# Mutations in a minibinder against peptidyl-prolyl cis-trans isomerase C

The target was peptidyl-prolyl cis-trans isomerase C from *Poriferisphaera corsica*.

Target sequence: MARAVASHILVSTEAEALELKKEIDAGVSSFADLAKQKSQCPSGRAGGSLGEFGQGDMVPEFDAVVFGDIELGKVSEPVKTQFGYHLLIVEKRIG

Starting binder sequence: SSLSRAEFGRLIRSMYGFPVSLEDQRIFRRAFRDFLRANRGRRRLSVRDFVRFAREEYPDSGFDFDFFLDMAEAMQ

Computed backbone of the complex, before any changes:
């Protein structure tokens, strides 16, 4: 049964998500710092940390990226859900 | 504004799986079940009443019910 440890940043627009991704990829800011400053989700106060969860625990669009083939430690492209746009990073996958 | 019980249930269940910790997901789902139980017999329910109820029942949870209120209202 697949499980993962991941974090996310939730913002309202794709443009904002892309802006934040550029800053993280360029090393200007850390993912955790931007989550605290910019994320609309309460998890932002913890650097976007979601802890450990299983496949199917999150909405499908998010789940598909977390349990797909994105490289551990890399910031995703913006992921659209009914809640807005997410940047996510997978710390590890288990199983 | 108020919703039928069926509309309310559909709205709240559509927020299941929102990316928050599993502990927070459990608190949210528990609060939803408790609210429905506390309001058995009511034909109309509101997200605002749900959030007020949840804050009273889970005062020390740290869960951000206001965020979920704003999200739910935006989705209506």
């Amino acid at each position: 049964m697949a499980r993962a440890v991941a974090s996310h940043i939730l913002v309202s627009t794709e443009a904002e998500a892309l802006e934040l991704k550029k800053e993280i990829d360029a090393g200007v800011s850390s993912f955790a710092d931007l989550a605290k400053q910019k994320s609309q989700c309460p998890s932002g106060r913890a650097g976007g940390s979601l802890g450990e969860f299983g496949q199917g625990d999150m909405v499908p669009e998010f789940d598909a990226v977390v349990f797909g083939d994105i490289e551990l430690g890399k910031v995703s492209e913006p992921v659209k859900t009914q809640f807005g746009y997410h940047l996510l990073i997978v710390e590890k996958r288990i199983g | 504004s108020s919703l039928s019980r069926a509309e309310f249930g559909r709205l709240i269940r559509s927020m299941y799986g929102f990316p928050v910790s599993l502990e927070d997901q459990r608190i949210f789902r528990r609060a939803f079940r408790d609210f429905l139980r506390a309001n058995r017999g009511r034909r109309r329910l509101s997200v605002r009443d749900f959030v007020r109820f949840a804050r009273e029942e889970y005062p020390d949870s740290g869960f951000d019910f206001d965020f979920f209120l704003d999200m739910a209202e935006a989705m209506q």

All structures and effects on binding were computed rather than measured.

## 1. Y16F and M75L

The first mutant altered the binder's Tyr16 in helix 1, which grazed the target's Val59, and Met75 in helix 4, which grazed its Gln82 and Phe83. The predicted verdict was improved binding, and the mutant became the running best. Phe16 only brushed target Asp57, whereas Leu75 packed against Gln82. That closer fit may have helped, but neither mutation was tested alone.

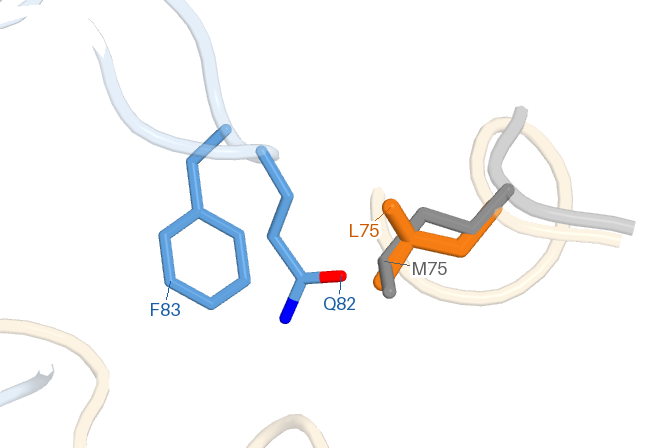
M75L near target Gln82 and Phe83, with the old side chain gray, the new one orange and target residues blue. Throughout, dashed lines are the polar contacts of just the one model drawn; the discussion ignores those that don't recur across predictions.

## 2. F18M

Phe18, in the binder loop after helix 1, rested on the target's Leu10, Cys41 and Phe83. Relative to the running best, F18M improved predicted binding and was carried forward. Met18 retained only Phe83, and the binder's Pro19 stopped packing on target His8 and Leu50. These losses do not explain the gain, although a flexible chain may fit more easily than a rigid ring.

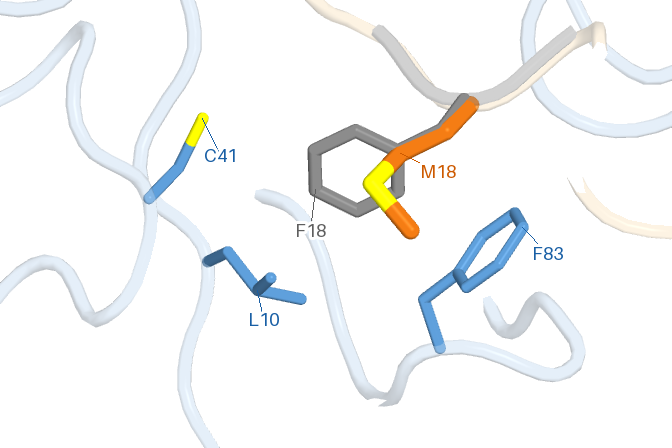
F18M with target Leu10, Cys41 and Phe83.

## 3. Q25R

Gln25, in binder helix 2, hydrogen-bonded to the backbone of target Asp57. In this binder, Q25R reduced predicted binding and was discarded. Arg25 formed a salt bridge with Asp57, and Pro19 regained target His8 and Leu50, but the binder's Leu22 came away from Phe53 and Asp57. The longer side chain may have shifted the helix at a cost the charge pair could not repay.

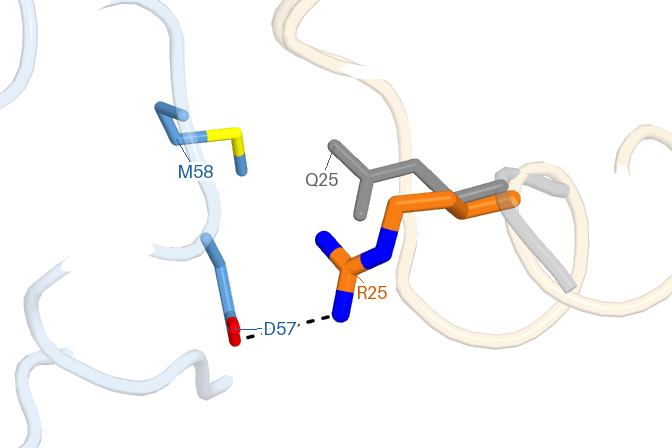
Q25R with target Asp57 and Met58.

## 4. M15D

The binder's Met15, in helix 1, lay against target Phe83. When M15D was applied, the modelled interaction weakened severely, so methionine stayed. The mutant could not be placed reliably on the target. A short, charged side chain is probably a poor substitute for a long nonpolar one beside an aromatic ring.

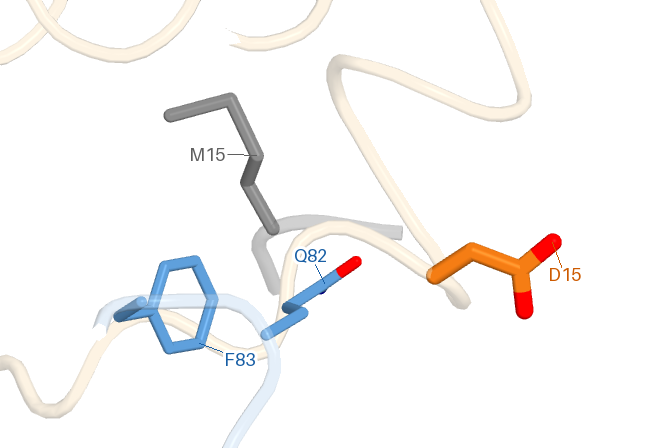
M15D near target Gln82 and Phe83, with the mutant overlaid on the earlier pose.

## 5. M18E and P19A

In the binder loop, Met18 packed on target Phe83, while Pro19 nestled among Met58, Phe62, Phe83 and His86 and hydrogen-bonded through its backbone to His8. The verdict on the pair was a large predicted loss, and both were dropped. No dependable complex emerged. Placing a charge on a nonpolar surface and removing the ring that stiffened the loop could each have been responsible.

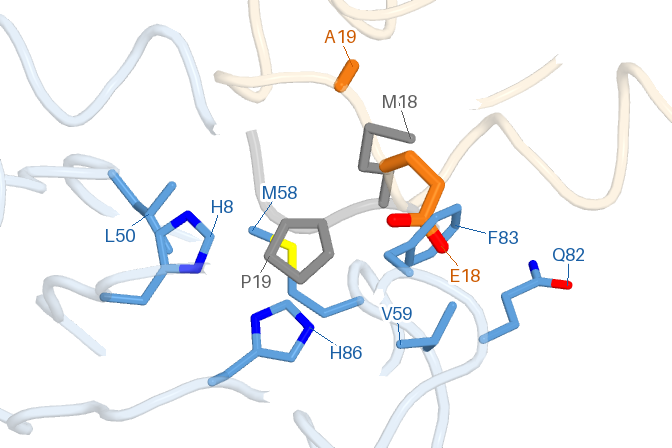
M18E and P19A overlaid on the earlier pose, with target His8, Met58, Phe83 and His86 among the residues drawn.

## 6. F16L and Q25M

The binder's Phe16 lightly touched target Asp57, whose backbone was hydrogen-bonded to Gln25. This mutant greatly reduced predicted binding relative to the running best and was set aside. Leu16 still brushed Asp57, and Pro19 recovered target His8 and Leu50, but Met25 found no stable partner. Losing the polar amide may have mattered, though its effect could not be separated from that of F16L.

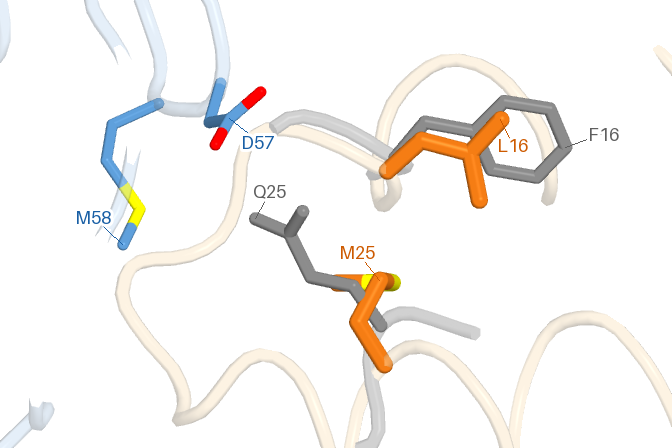
F16L and Q25M with target Asp57 and Met58.

## 7. L75N

Leu75, near the binder's C-terminus, packed against target Gln82. In this binder, L75N left predicted binding about the same, and leucine was retained. Asn75 only skimmed Gln82, and the backbone hydrogen bond from the binder's Ser14 to that residue disappeared. Neither contact therefore seemed essential.

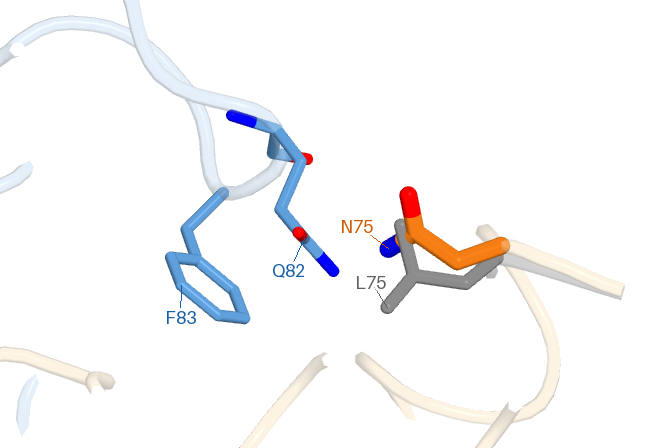
L75N with target Gln82 and Phe83.

## 8. L75R

The same leucine, resting on target Gln82, was next replaced by arginine. With L75R applied, binding was expected to weaken, and the mutation was not kept. Arg75 both packed on Gln82 and hydrogen-bonded to it, so the contacts did not account for the decline. Since asparagine was tolerated, length or charge was a likelier cause than polarity.

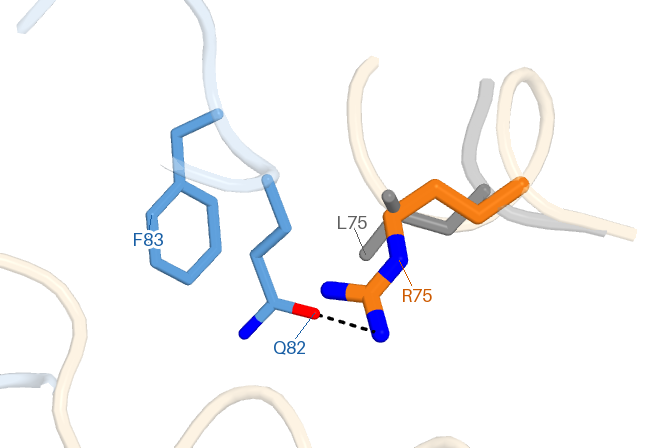
L75R with target Gln82 and Phe83.

## 9. S21D

Ser21, in the binder loop before helix 2, made glancing contact with target Leu50. The computed verdict on S21D was essentially unchanged binding, and serine remained. Asp21 was equally peripheral, while the binder's Leu75 gained packing on target Phe83. Position 21 was probably exposed enough to keep a charge solvated.

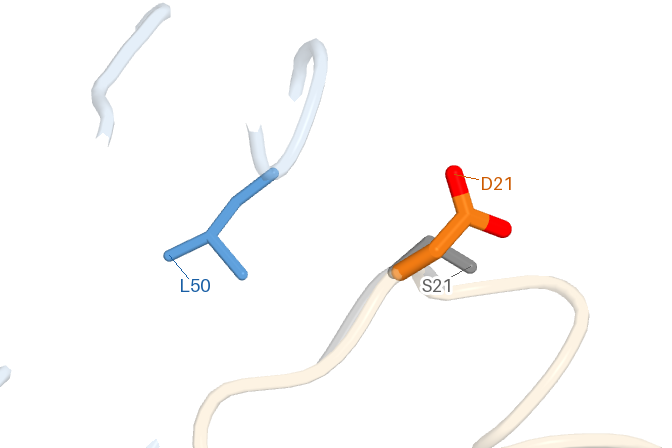
S21D with target Leu50.

## 10. F67A

Phe67, in binder helix 4, covered the target's Leu10, Gln40, Cys41 and Pro42. The F67A mutant improved predicted binding and became the running best. Ala67 kept only Pro42, but the binder loop rearranged its contacts: Met18 reached Pro42, and Pro19 packed on target His8 and gained a backbone hydrogen bond to Ser43. Pro19 also left Phe83, and Leu75 stopped packing on Gln82. Removing the ring apparently let the loop settle more favorably.

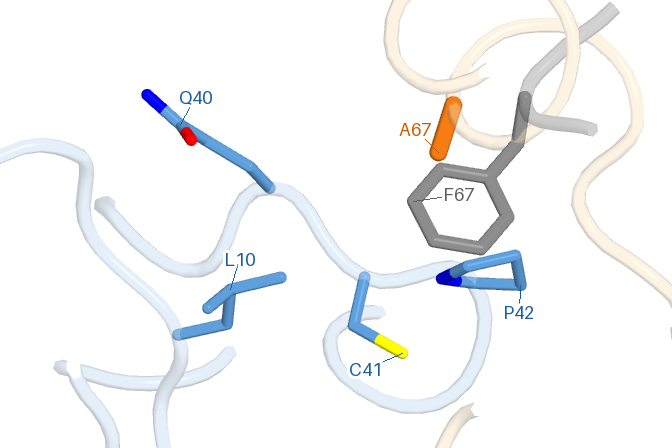
F67A with target Leu10, Gln40, Cys41 and Pro42.

## 11. G17N and P19L

The binder's Gly17 shared a backbone hydrogen bond with target Val59. Its Pro19 packed on His8, Leu50, Phe62 and His86 and hydrogen-bonded to His8 and Ser43. In this binder, the two mutations sharply reduced predicted binding and were rejected. No credible pose was found. Glycine permits unusual backbone angles and proline restricts them, so either replacement could have distorted the loop.

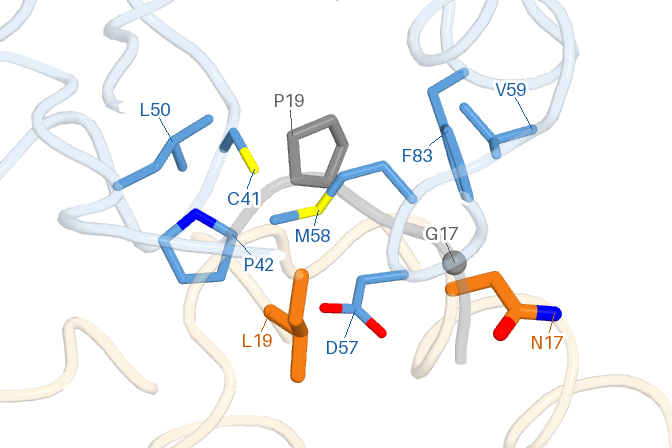
G17N and P19L overlaid on the earlier pose, with target Leu50, Met58, Val59 and Phe83 among the residues drawn.

## 12. F68H

Phe68, in binder helix 4, had only marginal contact with target Pro42. When F68H was introduced, modelled binding weakened greatly, so phenylalanine stayed. His68 packed on Pro42, and the binder's Met18 and Pro19 gained target Cys41 and Phe83, respectively. However, its Met15 lost Phe83, Phe63 lost Pro42, and Gly62 lost a backbone hydrogen bond to target Arg45. Such scattered changes suggested that Phe68 supported the binder's own structure.

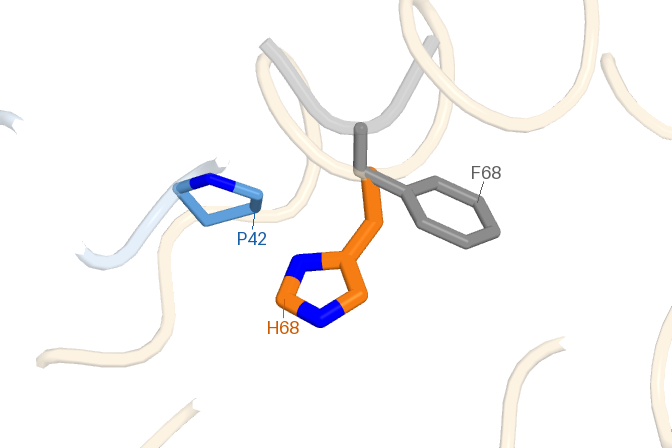
F68H with target Pro42.

## 13. Q25D

This mutant replaced only the binder's Gln25, the hydrogen-bond partner of the target's Asp57 backbone. The predicted verdict was much weaker binding, and glutamine was kept. Asp25 made no lasting contact with the target. Its side chain is shorter, lacks an amide donor and may have been repelled by Asp57.

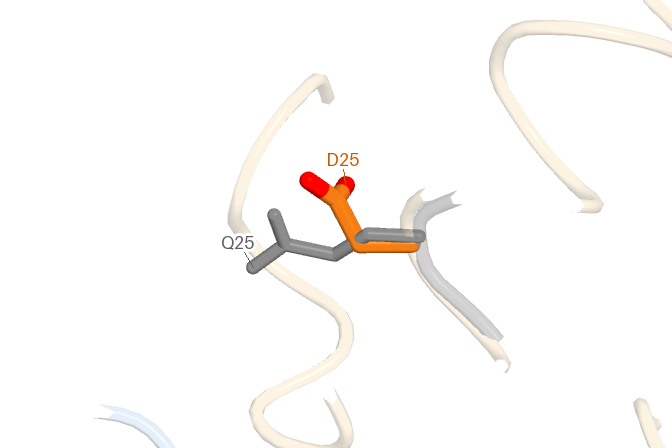
Q25D with the previous binder overlaid on the new pose and no target residue near enough to be drawn.

## 14. M15I

The binder's Met15, still against target Phe83, was changed to isoleucine. Relative to the running best, M15I lowered predicted binding substantially and was discarded. Ile15 preserved the Phe83 contact, but the binder's Met71 lost target Leu10 and Gln40. With aspartate also disfavored, the position seemed to need methionine's long, unbranched shape as well as its hydrophobicity.

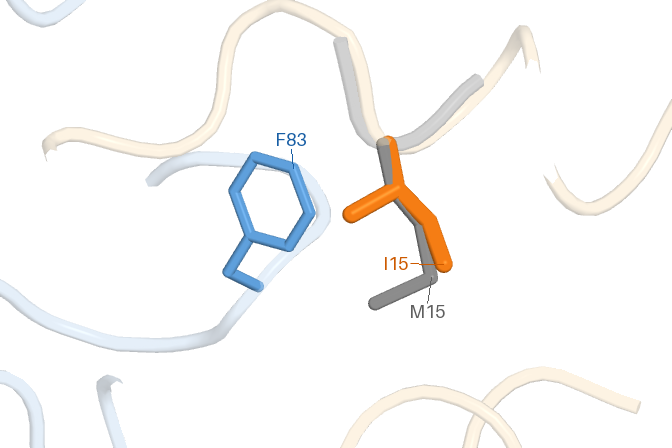
M15I with target Phe83.

## 15. M18F

Met18 of the binder now packed on target Pro42 and Phe83, and this mutation restored the original phenylalanine. In the Ala67 background, M18F greatly reduced predicted binding, so methionine remained. Phe18 kept both contacts and added target Cys41, but the binder's Gly62 lost its hydrogen bond to Arg45. As in the earlier comparison, the ring touched more of the target yet fared worse, perhaps through crowding.

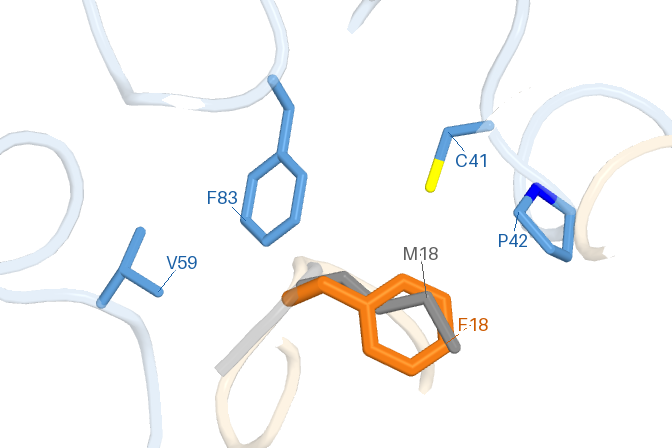
M18F with target Cys41, Pro42, Val59 and Phe83.

## 16. P19A and M71R

The binder's Pro19 occupied the site formed by target His8, Ser43, Leu50, Phe62 and His86, while Met71 in helix 4 spanned Leu10, Gln40, Cys41 and Phe83. With both mutations applied, binding was expected to weaken drastically, and neither was kept. The mutant had no well-defined placement. Alanine may have underfilled the proline site, or arginine may have carried charge onto a largely nonpolar patch.

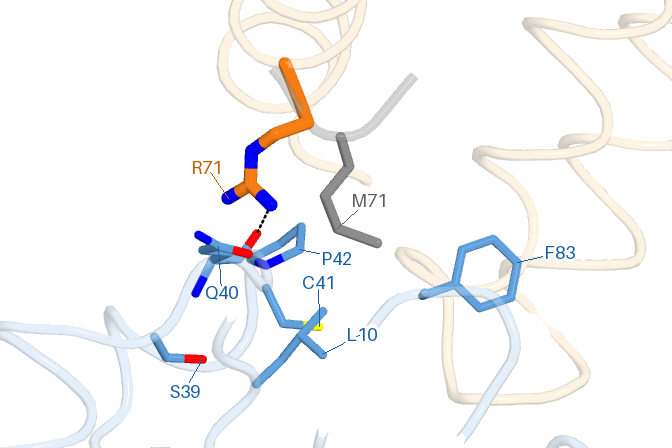
M71R with target Leu10, Ser39, Gln40, Cys41, Pro42 and Phe83.

## 17. A67Y

Ala67 of the binder packed only on target Pro42. The verdict on A67Y was a steep fall in predicted binding, and alanine was retained. Tyr67 reached Gln40 and Cys41 too, but the contact changes of F67A reversed. The binder's Met18 lost Pro42, Pro19 gave up His8 packing and the Ser43 hydrogen bond for Phe83, and Leu75 returned to Gln82. Both aromatic residues thus appeared to obstruct the loop's preferred seating.

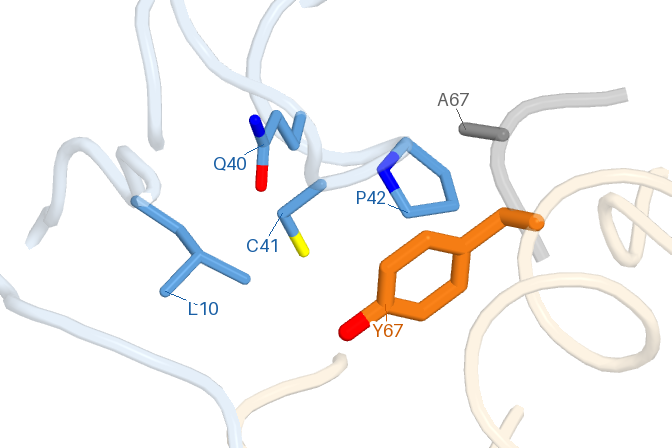
A67Y with target Leu10, Gln40, Cys41 and Pro42.

## 18. G17R and Q25Y

The binder's Gly17 and Gln25 hydrogen-bonded to the backbones of target Val59 and Asp57, respectively. This mutant bound far more weakly than the running best in the prediction and was dropped. Arg17 packed on Val59 and Phe83 in place of the hydrogen bond, Tyr25 had no consistent contact, and the binder's Met15 lost Phe83. Either bulky replacement could have disturbed the fit along this target loop.

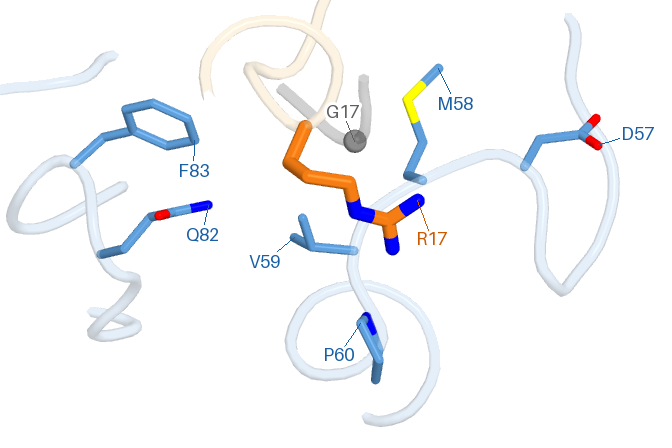
G17R with target Asp57, Met58, Val59, Pro60, Gln82 and Phe83.

## 19. L22P

Leu22, in binder helix 2, packed on target Phe53 and Asp57. In this binder, L22P scarcely altered predicted binding, and leucine stayed. Pro22 only grazed target Leu50, Glu52 and Phe53, while the binder's Ser21 settled against Leu50, perhaps in compensation. Proline is often tolerated at the start of a helix. The hydrogen bond from Gln25 to Asp57 also vanished, so that bond alone probably did not explain the preference for glutamine.

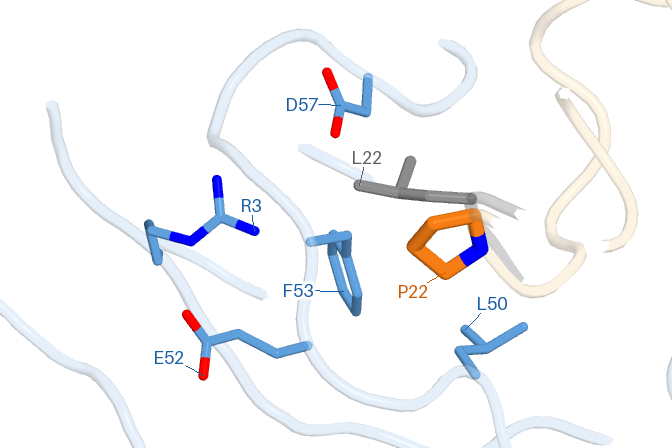
L22P with target Arg3, Leu50, Glu52, Phe53 and Asp57.

## The best design and the target's preferences

The best design was mutant 10, which carried Y16F, F18M, F67A and M75L. Its interface was modelled with confidence, and it was predicted to bind far better than the starting binder.

Final binder sequence: SSLSRAEFGRLIRSMFGMPVSLEDQRIFRRAFRDFLRANRGRRRLSVRDFVRFAREEYPDSGFDFDAFLDMAEALQ

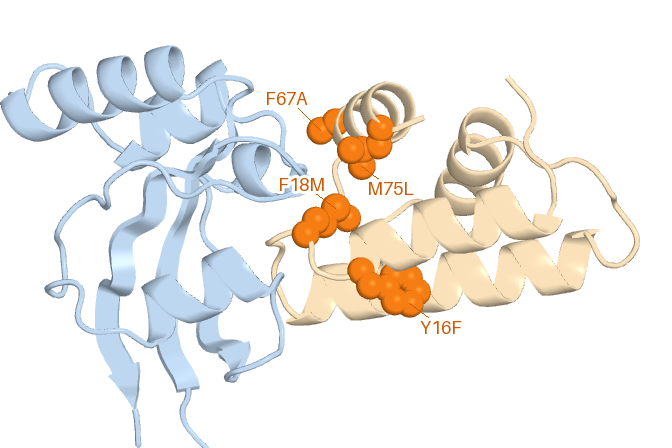
The final complex, with the target pale blue, the binder pale orange and side chains that differ from the start as orange spheres.

The predictions favored a binder loop that presented Pro19 to the target's His8, Leu50, Phe62 and His86, with backbone hydrogen bonds to His8 and Ser43, and Gly17 to the Val59 backbone. Every mutant that altered either residue fared much worse, although each carried a second mutation.

Around target Phe83, the predictions favored flexible nonpolar side chains at binder positions 15 and 18. Met71 also lay there, extending to Leu10, Gln40 and Cys41, but was never mutated alone. Beside target Pro42, they favored a small residue at binder position 67 and phenylalanine over histidine at 68. The binder's Gly62, Phe63 and Asp64 completed this edge, with an untested salt bridge from Asp64 to target Arg45. Near target Asp57, neutral glutamine was preferred at binder position 25, whereas positions 21, 22 and 75 each tolerated a substitution.

The changes to avoid, according to the predictions, were aromatic rings at binder positions 18 and 67, aspartate or isoleucine at 15, either charge at 25, and arginine at 75. Room for the central loop appeared to matter more than extra contacts from any single side chain.